Student: A tryptophan stands out on a strand of our target, a RelE/ParE family toxin from Bacteroidota. The target sequence is: MELKIFWSQLAEDQLIDIFQAGVKIAKKIVTDIVDKTIDIDKNPKIGQTEELLKDRKQEFRYLVSSNYKIIYYINLETQRIVIANVFDTRQNPEKLSETK

The starting nanobody, numbered sequentially along its chain, is: QVQLVESGGGLVQAGGSLRLSCAASGFLFIVWRMEWYRQAPGKEREGVAAIEQGGHGTRYADSVKGRFTISRDNAKNTVYLQMNSLKPEDTAVYYCNVESQNVENDGLRYWGQGTQVTVSA

Predicted structure:
């Protein structure tokens, strides 16, 4: 396997926040997000370009799971797919700027 | 606060089977790469099996390939090692561990206390 999935601290914190809702639906949401990253592992360029972050060097892409955008980029220097933001689309889109 | 607790070890005759469990505490389980290691008396700790986050991808040491199966149950925060066709050479303390896949904590590993497996001739 050439590329491994890694997570930013922001993305892990977002998963923790979802999971801490403590109900079966929250656990399923987290599971579905993680399972969706398998699609990226199989085809790293499968996601759409994130237009709100198009000026960033990382070339951010996204997939959607439920109400969440899974914002990611490919880091060829470290051979990683980095999940940078698990963004709740019900928030103000301006908060996408917190993506690192 | 990562805690890993192994169970399911015991004494078994050669050719028998055991299933080890490793219960993980904490939410981070689902994004963790989980591994089983073992350490026989007088030997170095060695890798046995690994399973990637979300259950994608498994790897096995050559000495156990075809006999052992690693799996995970993300709903129960538990990883398993099914051990079939056991040999006396499989006698060891078996440990589970997790390696962080967070870009800021790369290389961190957390270990359980181990469970003894003894395979008699």
């Amino acid at each position: 396997m050439e590329l491994k999935i890694f997570w930013s601290q922001l993305a892990e914190d977002q998963l923790i926040d979802i999971f801490q809702a403590g109900v079966k639906i929250a656990k399923k949401i987290v599971t579905d997000i993680v399972d969706k990253t398998i699609d990226i592992d199989k085809n790293p360029k499968i996601g759409q370009t994130e237009e709100l972050l198009k000026d960033r060097k990382q070339e951010f892409r996204y997939l959607v799971s439920s109400n969440y955008k899974i914002i990611y980029y490919i880091n060829l220097e470290t051979q990683r797919i980095v999940i940078a933001n698990v963004f709740d689309t019900r928030q103000n889109p301006e908060k996408l700027s917190e993506t690192k | 606060q990562v805690q890993l607790v192994e169970s399911g070890g015991g004494l078994v005759q050669a050719g028998g089977s055991l299933r080890l469990s490793c219960a993980a505490s904490g939410f981070l389980f689902i994004v963790w790469r989980m591994e089983w290691y073992r350490q026989a008396p007088g030997k170095e700790r060695e890798g046995v099996a690994a399973i990637e986050q979300g259950g994608h991808g498994t790897r096995y040491a050559d000495s156990v390939k075809g006999r052992f199966t690693i799996s995970r149950d993300n709903a129960k925060n538990t990883v398993y090692l099914q051990m079939n066709s056991l040999k006396p050479e499989d006698t060891a303390v078996y440990y589970c561990n997790v390696e962080s896949q967070n870009v800021e904590n790369d290389g961190l590993r957390y270990w359980g206390q181990g469970t003894q497996v003894t395979v008699s001739a």

Tutor: That is target Trp7, with helices nearby. Every structure and binding verdict here is a prediction from a modelled interface, not a measurement. Each variant is compared with the baseline, the best binder so far.

Student: Binder Val31, in CDR1, rests against target Trp7. Determine whether binding rises after V31E.

Tutor: No, predicted binding falls sharply, and no reliable pose emerges. A carboxylate probably suits this greasy spot poorly, especially near target Glu12.

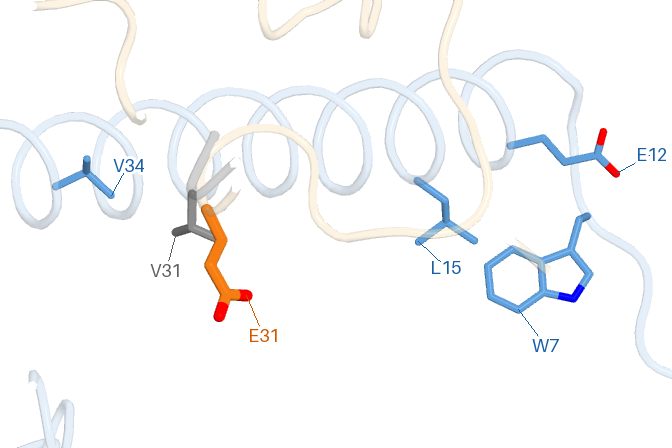
V31E beside target Trp7, Glu12, Leu15 and Val34, with the old side chain gray, the new one orange and target residues blue. Only one of the repeated predictions is pictured each time, with dashes for its possible hydrogen bonds; a bond that most other predictions lack is treated as absent in the text.

Student: Binder Asn105, in CDR3, grazes target Gln9. True or false: N105R strengthens binding.

Tutor: False; predicted binding is essentially unchanged. Arginine also just grazes Gln9, so the baseline stands.

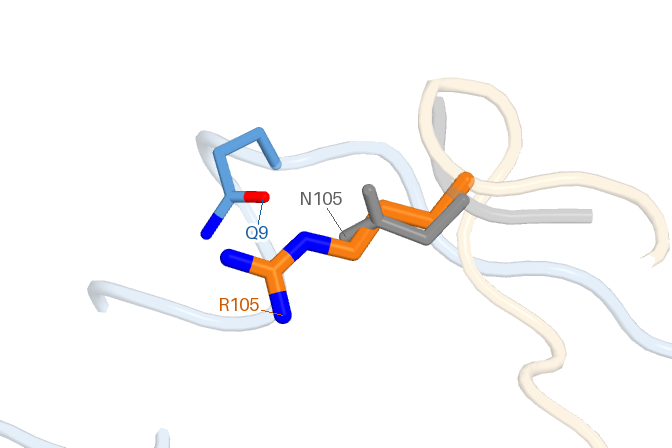
N105R beside target Gln9.

Student: Binder Leu28 touches target Ile16, binder Asn102 hydrogen-bonds to target Gln9 and Glu12, and binder Asp106 forms a salt bridge with target Arg80. How does L28W/N102L/D106M change affinity?

Tutor: It probably lowers it greatly, and the pose becomes uncertain. Leucine and methionine cannot reproduce those polar interactions, though the added tryptophan could also be responsible.

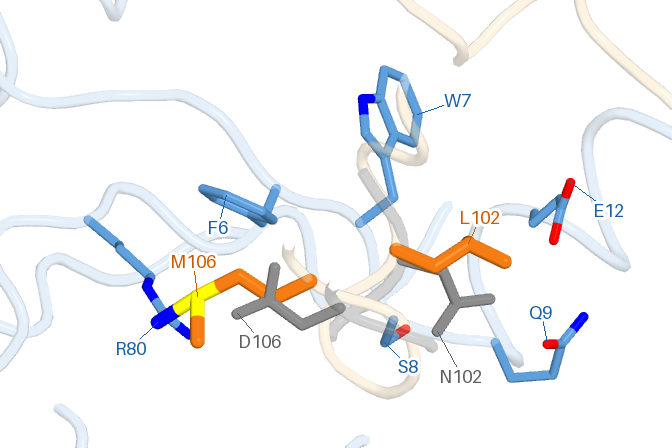
N102L/D106M beside target Trp7, Gln9, Glu12 and Arg80.

Student: Binder Gly54 skims target Val34 and Asp35, binder Ser100 skims target Phe6, and Asn102 has those hydrogen bonds. How does G54D/S100W/N102W affect the favourability of binding?

Tutor: It goes far down in the prediction, with no dependable pose. Crowding, lost hydrogen bonds or repulsion from target Asp35 could each contribute.

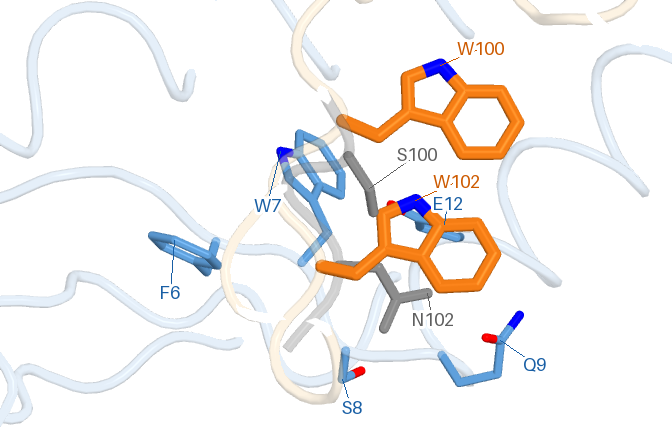
S100W/N102W beside target Phe6, Trp7, Gln9 and Glu12.

Student: Binder Gln53 hydrogen-bonds to target Ile5 and Trp7, binder Val103 contacts target Phe6, Trp7, Ser8 and Val82, and Asp106 pairs with Arg80. With Q53S/V103E/D106P, would binding get stronger?

Tutor: No, it is predicted to weaken instead. Binder Ser53 only brushes target Val34, while binder Glu103 keeps the backbone bond to Trp7 and the Val82 contact. Proline meets Phe6 and Arg80 without a salt bridge. The lost polar links may explain the drop.

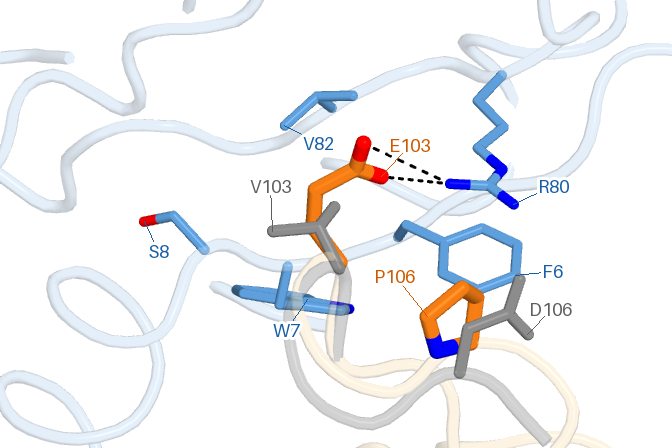
V103E/D106P beside target Phe6, Trp7, Arg80 and Val82.

Student: Binder Val31 still leans on target Trp7. Give a verdict on V31M: tighter, looser or the same?

Tutor: Tighter, by prediction. Methionine reaches target Trp7, Glu12 and Leu15, and binder Trp32 gains contact with Trp7 and Glu12. Binder Gln53 trades its hydrogen bonds for contact with target Val34. A long, flexible, nonpolar chain seems to fill this space better. This becomes the baseline.

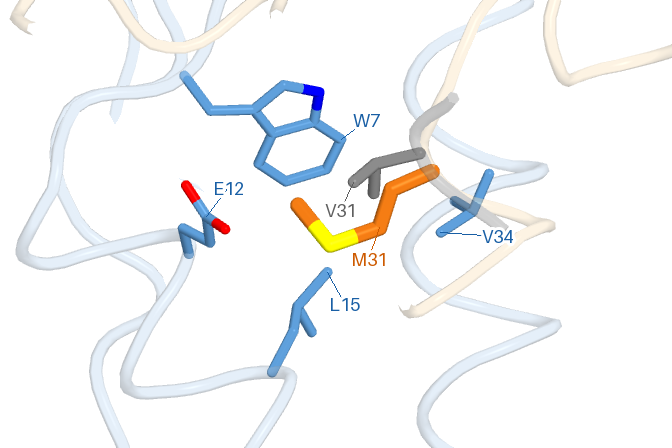
V31M beside target Trp7, Glu12, Leu15 and Val34.

Student: Binder Met31 has those contacts, binder Glu99 has no steady partner, and Asp106 pairs with Arg80. Determine whether binding rises after M31V/E99K/D106E.

Tutor: No, predicted binding falls. Glutamate keeps the salt bridge and lysine finds no partner. Valine misses target Leu15 and binder Trp32 leaves target Trp7, plausibly undoing the earlier gain.

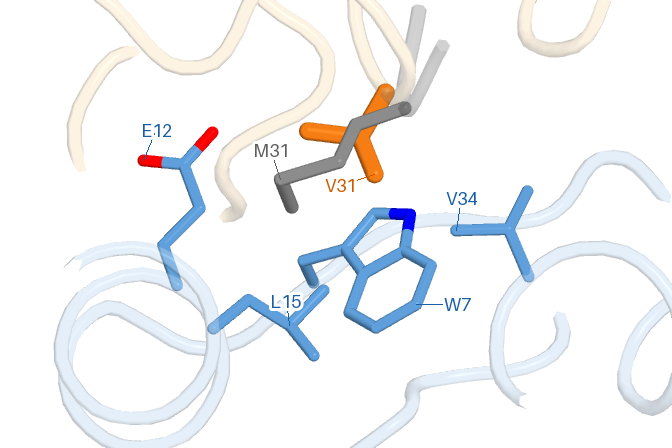
M31V beside target Trp7, Glu12, Leu15 and Val34.

Student: Met31 lies against target Trp7, Glu12 and Leu15, while binder Glu104 and Asn105 brush target Gln9. True or false: M31S/E104R/N105G strengthens binding.

Tutor: False; predicted binding gets much weaker, with no trustworthy pose. Small, polar serine may leave methionine's space empty, but its effect is not isolated.

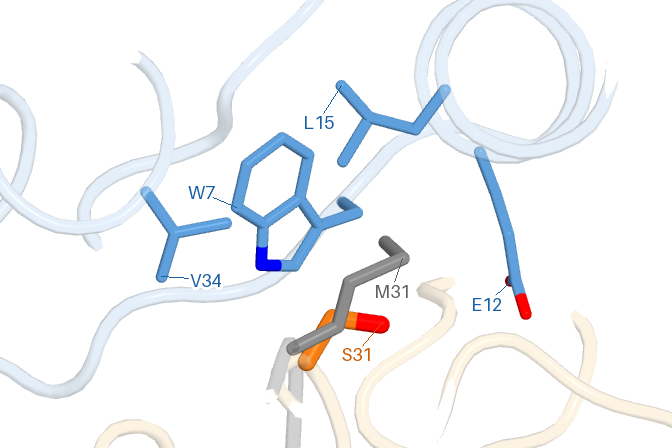
M31S beside target Trp7, Glu12, Leu15 and Val34.

Student: Binder Gln53 touches target Ile5 and Val34, Asn102 bonds to Gln9 and Glu12, and Val103 lies along target Phe6, Trp7 and Val82. How does Q53V/N102F/V103K change affinity?

Tutor: It probably lowers it steeply, leaving the placement unresolved. Phenylalanine cannot make asparagine's side-chain hydrogen bonds, and lysine may be unwelcome near target Arg80.

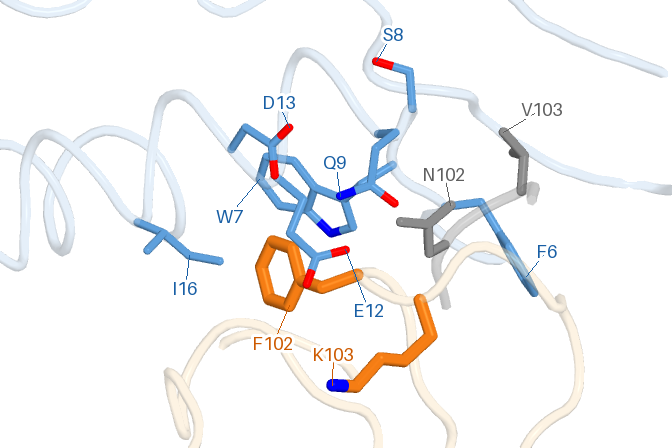
N102F/V103K laid onto the baseline's pose, beside target Phe6, Trp7, Gln9 and Glu12.

Student: Binder Ser100 grazes target Phe6, while Asn102 and Asp106 hold their polar partners. How does S100G/N102G/D106E affect the favourability of binding?

Tutor: The model has it going far down. The Arg80 salt bridge survives, but binder Gly100 has no steady contact and Gly102 merely brushes target Phe6 and Trp7. Binder Trp32 and Val103 lose packing against Trp7. Missing hydrogen bonds and a floppier loop are plausible causes.

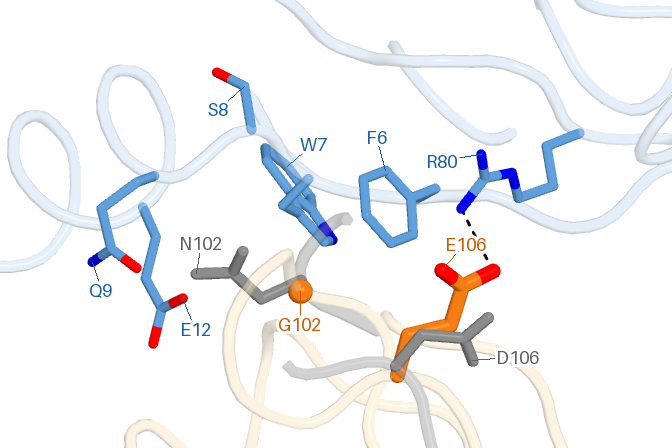
N102G/D106E beside target Phe6, Gln9, Glu12 and Arg80.

Student: Met31 contacts target Trp7, Glu12 and Leu15, Ser100 grazes Phe6, and Asn105 grazes Gln9. With M31F/S100A/N105K, would binding get stronger?

Tutor: No, it is expected to weaken. Lysine bonds to Gln9 and forms a salt bridge with Glu12, and alanine still grazes Phe6. Phenylalanine reaches target Val34, but both it and binder Trp32 lose Trp7, which may outweigh the gains.

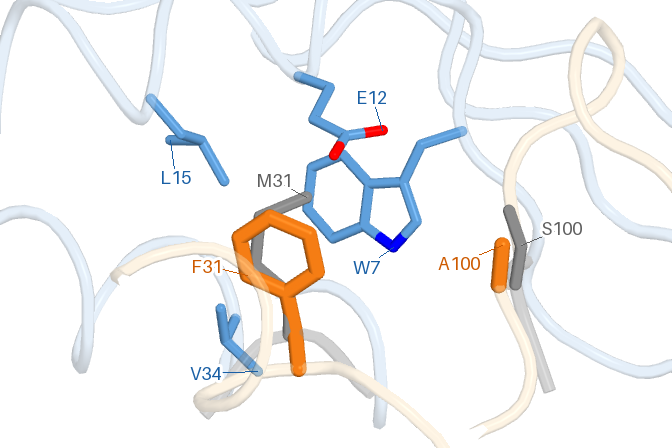
M31F/S100A beside target Trp7, Glu12, Leu15 and Val34.

Student: Binder Gln53 rests on target Ile5 and Val34, with Ser100 brushing Phe6 and Glu104 brushing Gln9. Your verdict on Q53V/S100D/E104A?

Tutor: Looser, in the model. Valine only skims target Val34 and Ile38, aspartate still brushes Phe6, and alanine has no steady contact. Binder Trp32 again leaves Trp7. Thinner packing is a likely cause.

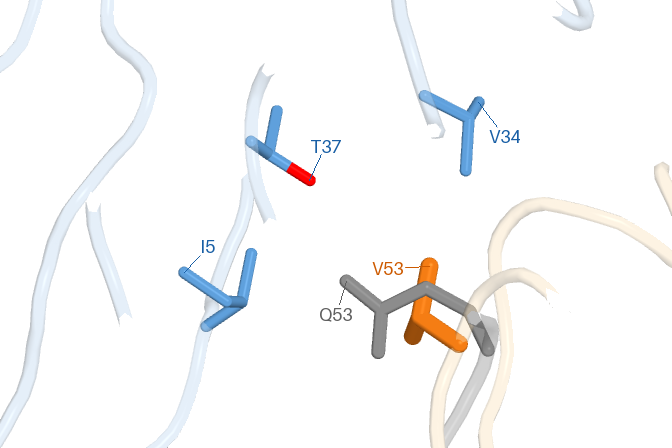
Q53V beside target Ile5, Val34 and Thr37.

Student: Ser100 grazes Phe6. Binder Gln101 touches Phe6 and bonds to the backbone of target Ile5 and Trp7. Val103 contacts Phe6, Trp7 and Val82. Determine whether binding rises after S100M/Q101F/V103E.

Tutor: Yes, predicted binding rises. Binder Phe101 keeps the Trp7 backbone bond and lies against target Lys4, Phe6 and Arg80. Binder Glu103 contacts Phe6, Ser8 and Gln9, bonding to Gln9's backbone, while Met100 has no steady partner. The ring may suit Phe6 and the long basic side chains, but credit cannot be divided. All three substitutions enter the baseline.

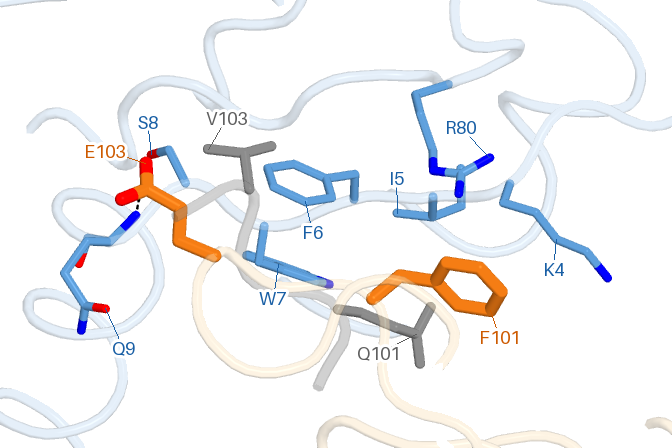
Q101F/V103E beside target Lys4, Phe6, Trp7, Gln9 and Arg80.

Student: Met31 retains its contacts. Binder Asn102 now touches target Trp7 and bonds to Glu12, and Asp106 touches Phe6 and pairs with Arg80. True or false: M31L/N102L/D106E strengthens binding.

Tutor: False; predicted binding gets far weaker. Binder Leu31 keeps methionine's partners and adds target Val34, and the salt bridge persists. Binder Leu102 touches Glu12 without a hydrogen bond, a suspect alongside Phe101's lost contact with Arg80.

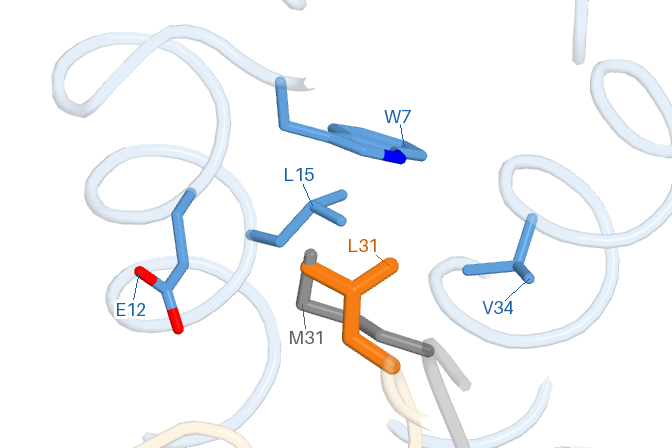
M31L beside target Trp7, Glu12, Leu15 and Val34.

Student: Met31 reaches target Leu15, Asn102 bonds to Glu12, and Glu103 bonds to Gln9's backbone. How does M31I/N102R/E103L change affinity?

Tutor: It probably lowers it greatly, although arginine forms a salt bridge with Glu12. Isoleucine misses Leu15, and leucine swaps the Gln9 bond for a backbone bond to Trp7. Charge pairing apparently cannot offset the altered fit.

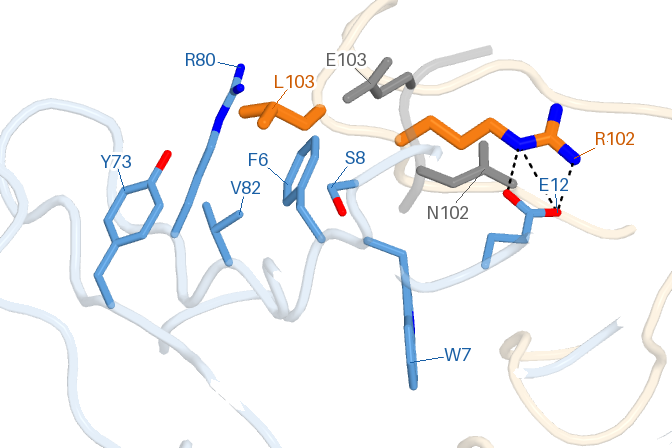
N102R/E103L beside target Trp7, Glu12, Arg80 and Val82.

Student: Binder Asp106 touches target Phe6 and pairs with Arg80. How does D106G affect the favourability of binding?

Tutor: It is predicted to go down. Glycine scarcely reaches Arg80, and binder Phe101 loses that contact too. The salt bridge seems useful here, despite a new one between binder Glu99 and target Lys4.

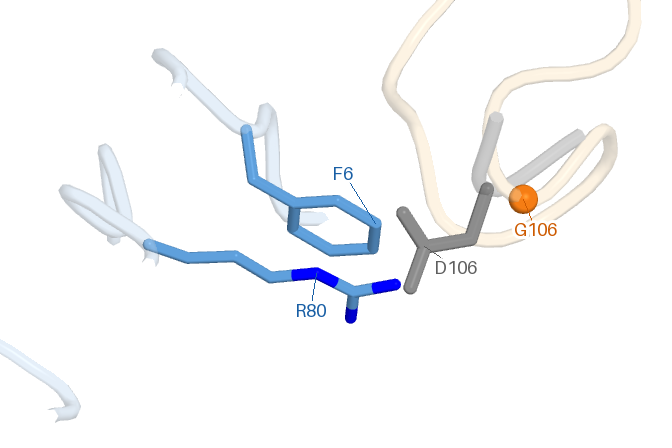
D106G beside target Phe6 and Arg80.

Student: Binder Glu103 contacts target Phe6, Ser8 and Gln9. With E103D, would binding get stronger?

Tutor: No, it is predicted to weaken. Aspartate keeps the Gln9 backbone bond but loses packing there, and binder Asn102 loses packing against target Glu12. With charge unchanged, reach probably matters.

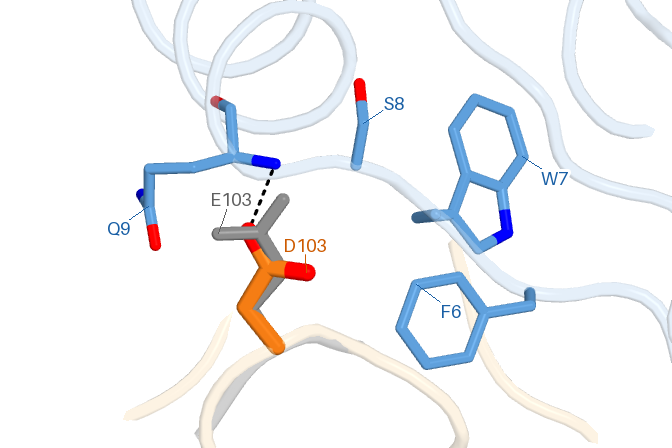
E103D beside target Phe6, Trp7, Ser8 and Gln9.

Student: Binder Gly54 skims target Asp35 and Ile38, Asn105 has no steady partner, and Asp106 pairs with Arg80. Your verdict on G54P/N105R/D106G?

Tutor: Tighter, as modelled, so all three are kept. The new residues make only glancing contacts: proline with target Thr31, arginine with Gln9 and Glu12, glycine with Phe6 and Arg80. However, binder His56 gains a hydrogen bond to target Asp35 and contact with Ile38. Proline may reshape CDR2, but it is never tested alone. D106G alone is unfavourable and N105R neutral on an earlier baseline, so context seems important.

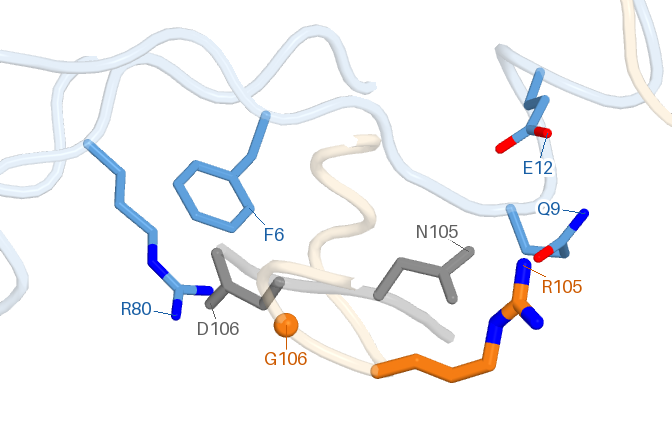
N105R/D106G beside target Phe6, Gln9, Glu12 and Arg80.

Student: Which design is best overall?

Tutor: This last one, predicted to bind far better than the start, with a confidently modelled interface. It carries V31M/G54P/S100M/Q101F/V103E/N105R/D106G: QVQLVESGGGLVQAGGSLRLSCAASGFLFIMWRMEWYRQAPGKEREGVAAIEQPGHGTRYADSVKGRFTISRDNAKNTVYLQMNSLKPEDTAVYYCNVEMFNEERGGLRYWGQGTQVTVSA

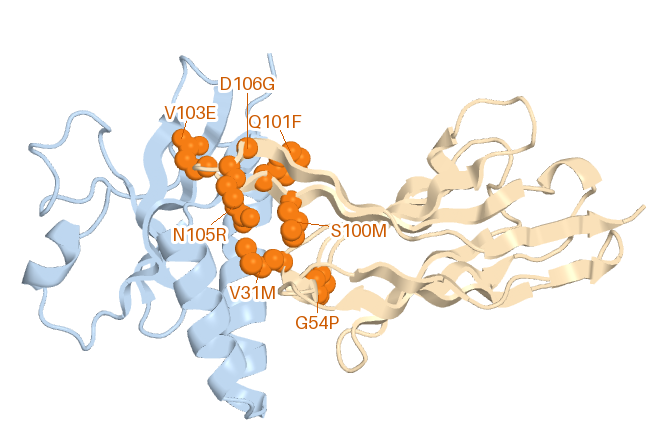
The final complex, with target pale blue, binder pale orange and side chains that differ from the start as orange spheres.

Student: What does this target want from a binder?

Tutor: The predictions favor nonpolar cover around target Trp7 and the neighbouring helices. Binder Met31 and Trp32 meet Trp7, Leu28 and Ile30 meet target Phe19, and Gln53 and His56 meet target Ile38, with His56 also bonding to Asp35.

In CDR3, they favor aromatic Phe101 against target Lys4 and Phe6, backbone bonds to Trp7, and Asn102 bonding to target Gln9 and Glu12. Glutamate beats aspartate at binder position 103, and in the final model it supplies the salt bridge to target Arg80.

They disfavor an acid at binder position 31, shortening Gln53, and removing Asp106 without compensation. Every variant replacing Asn102 fares far worse, although those replacements, like the ones at Gln53, always come with other substitutions.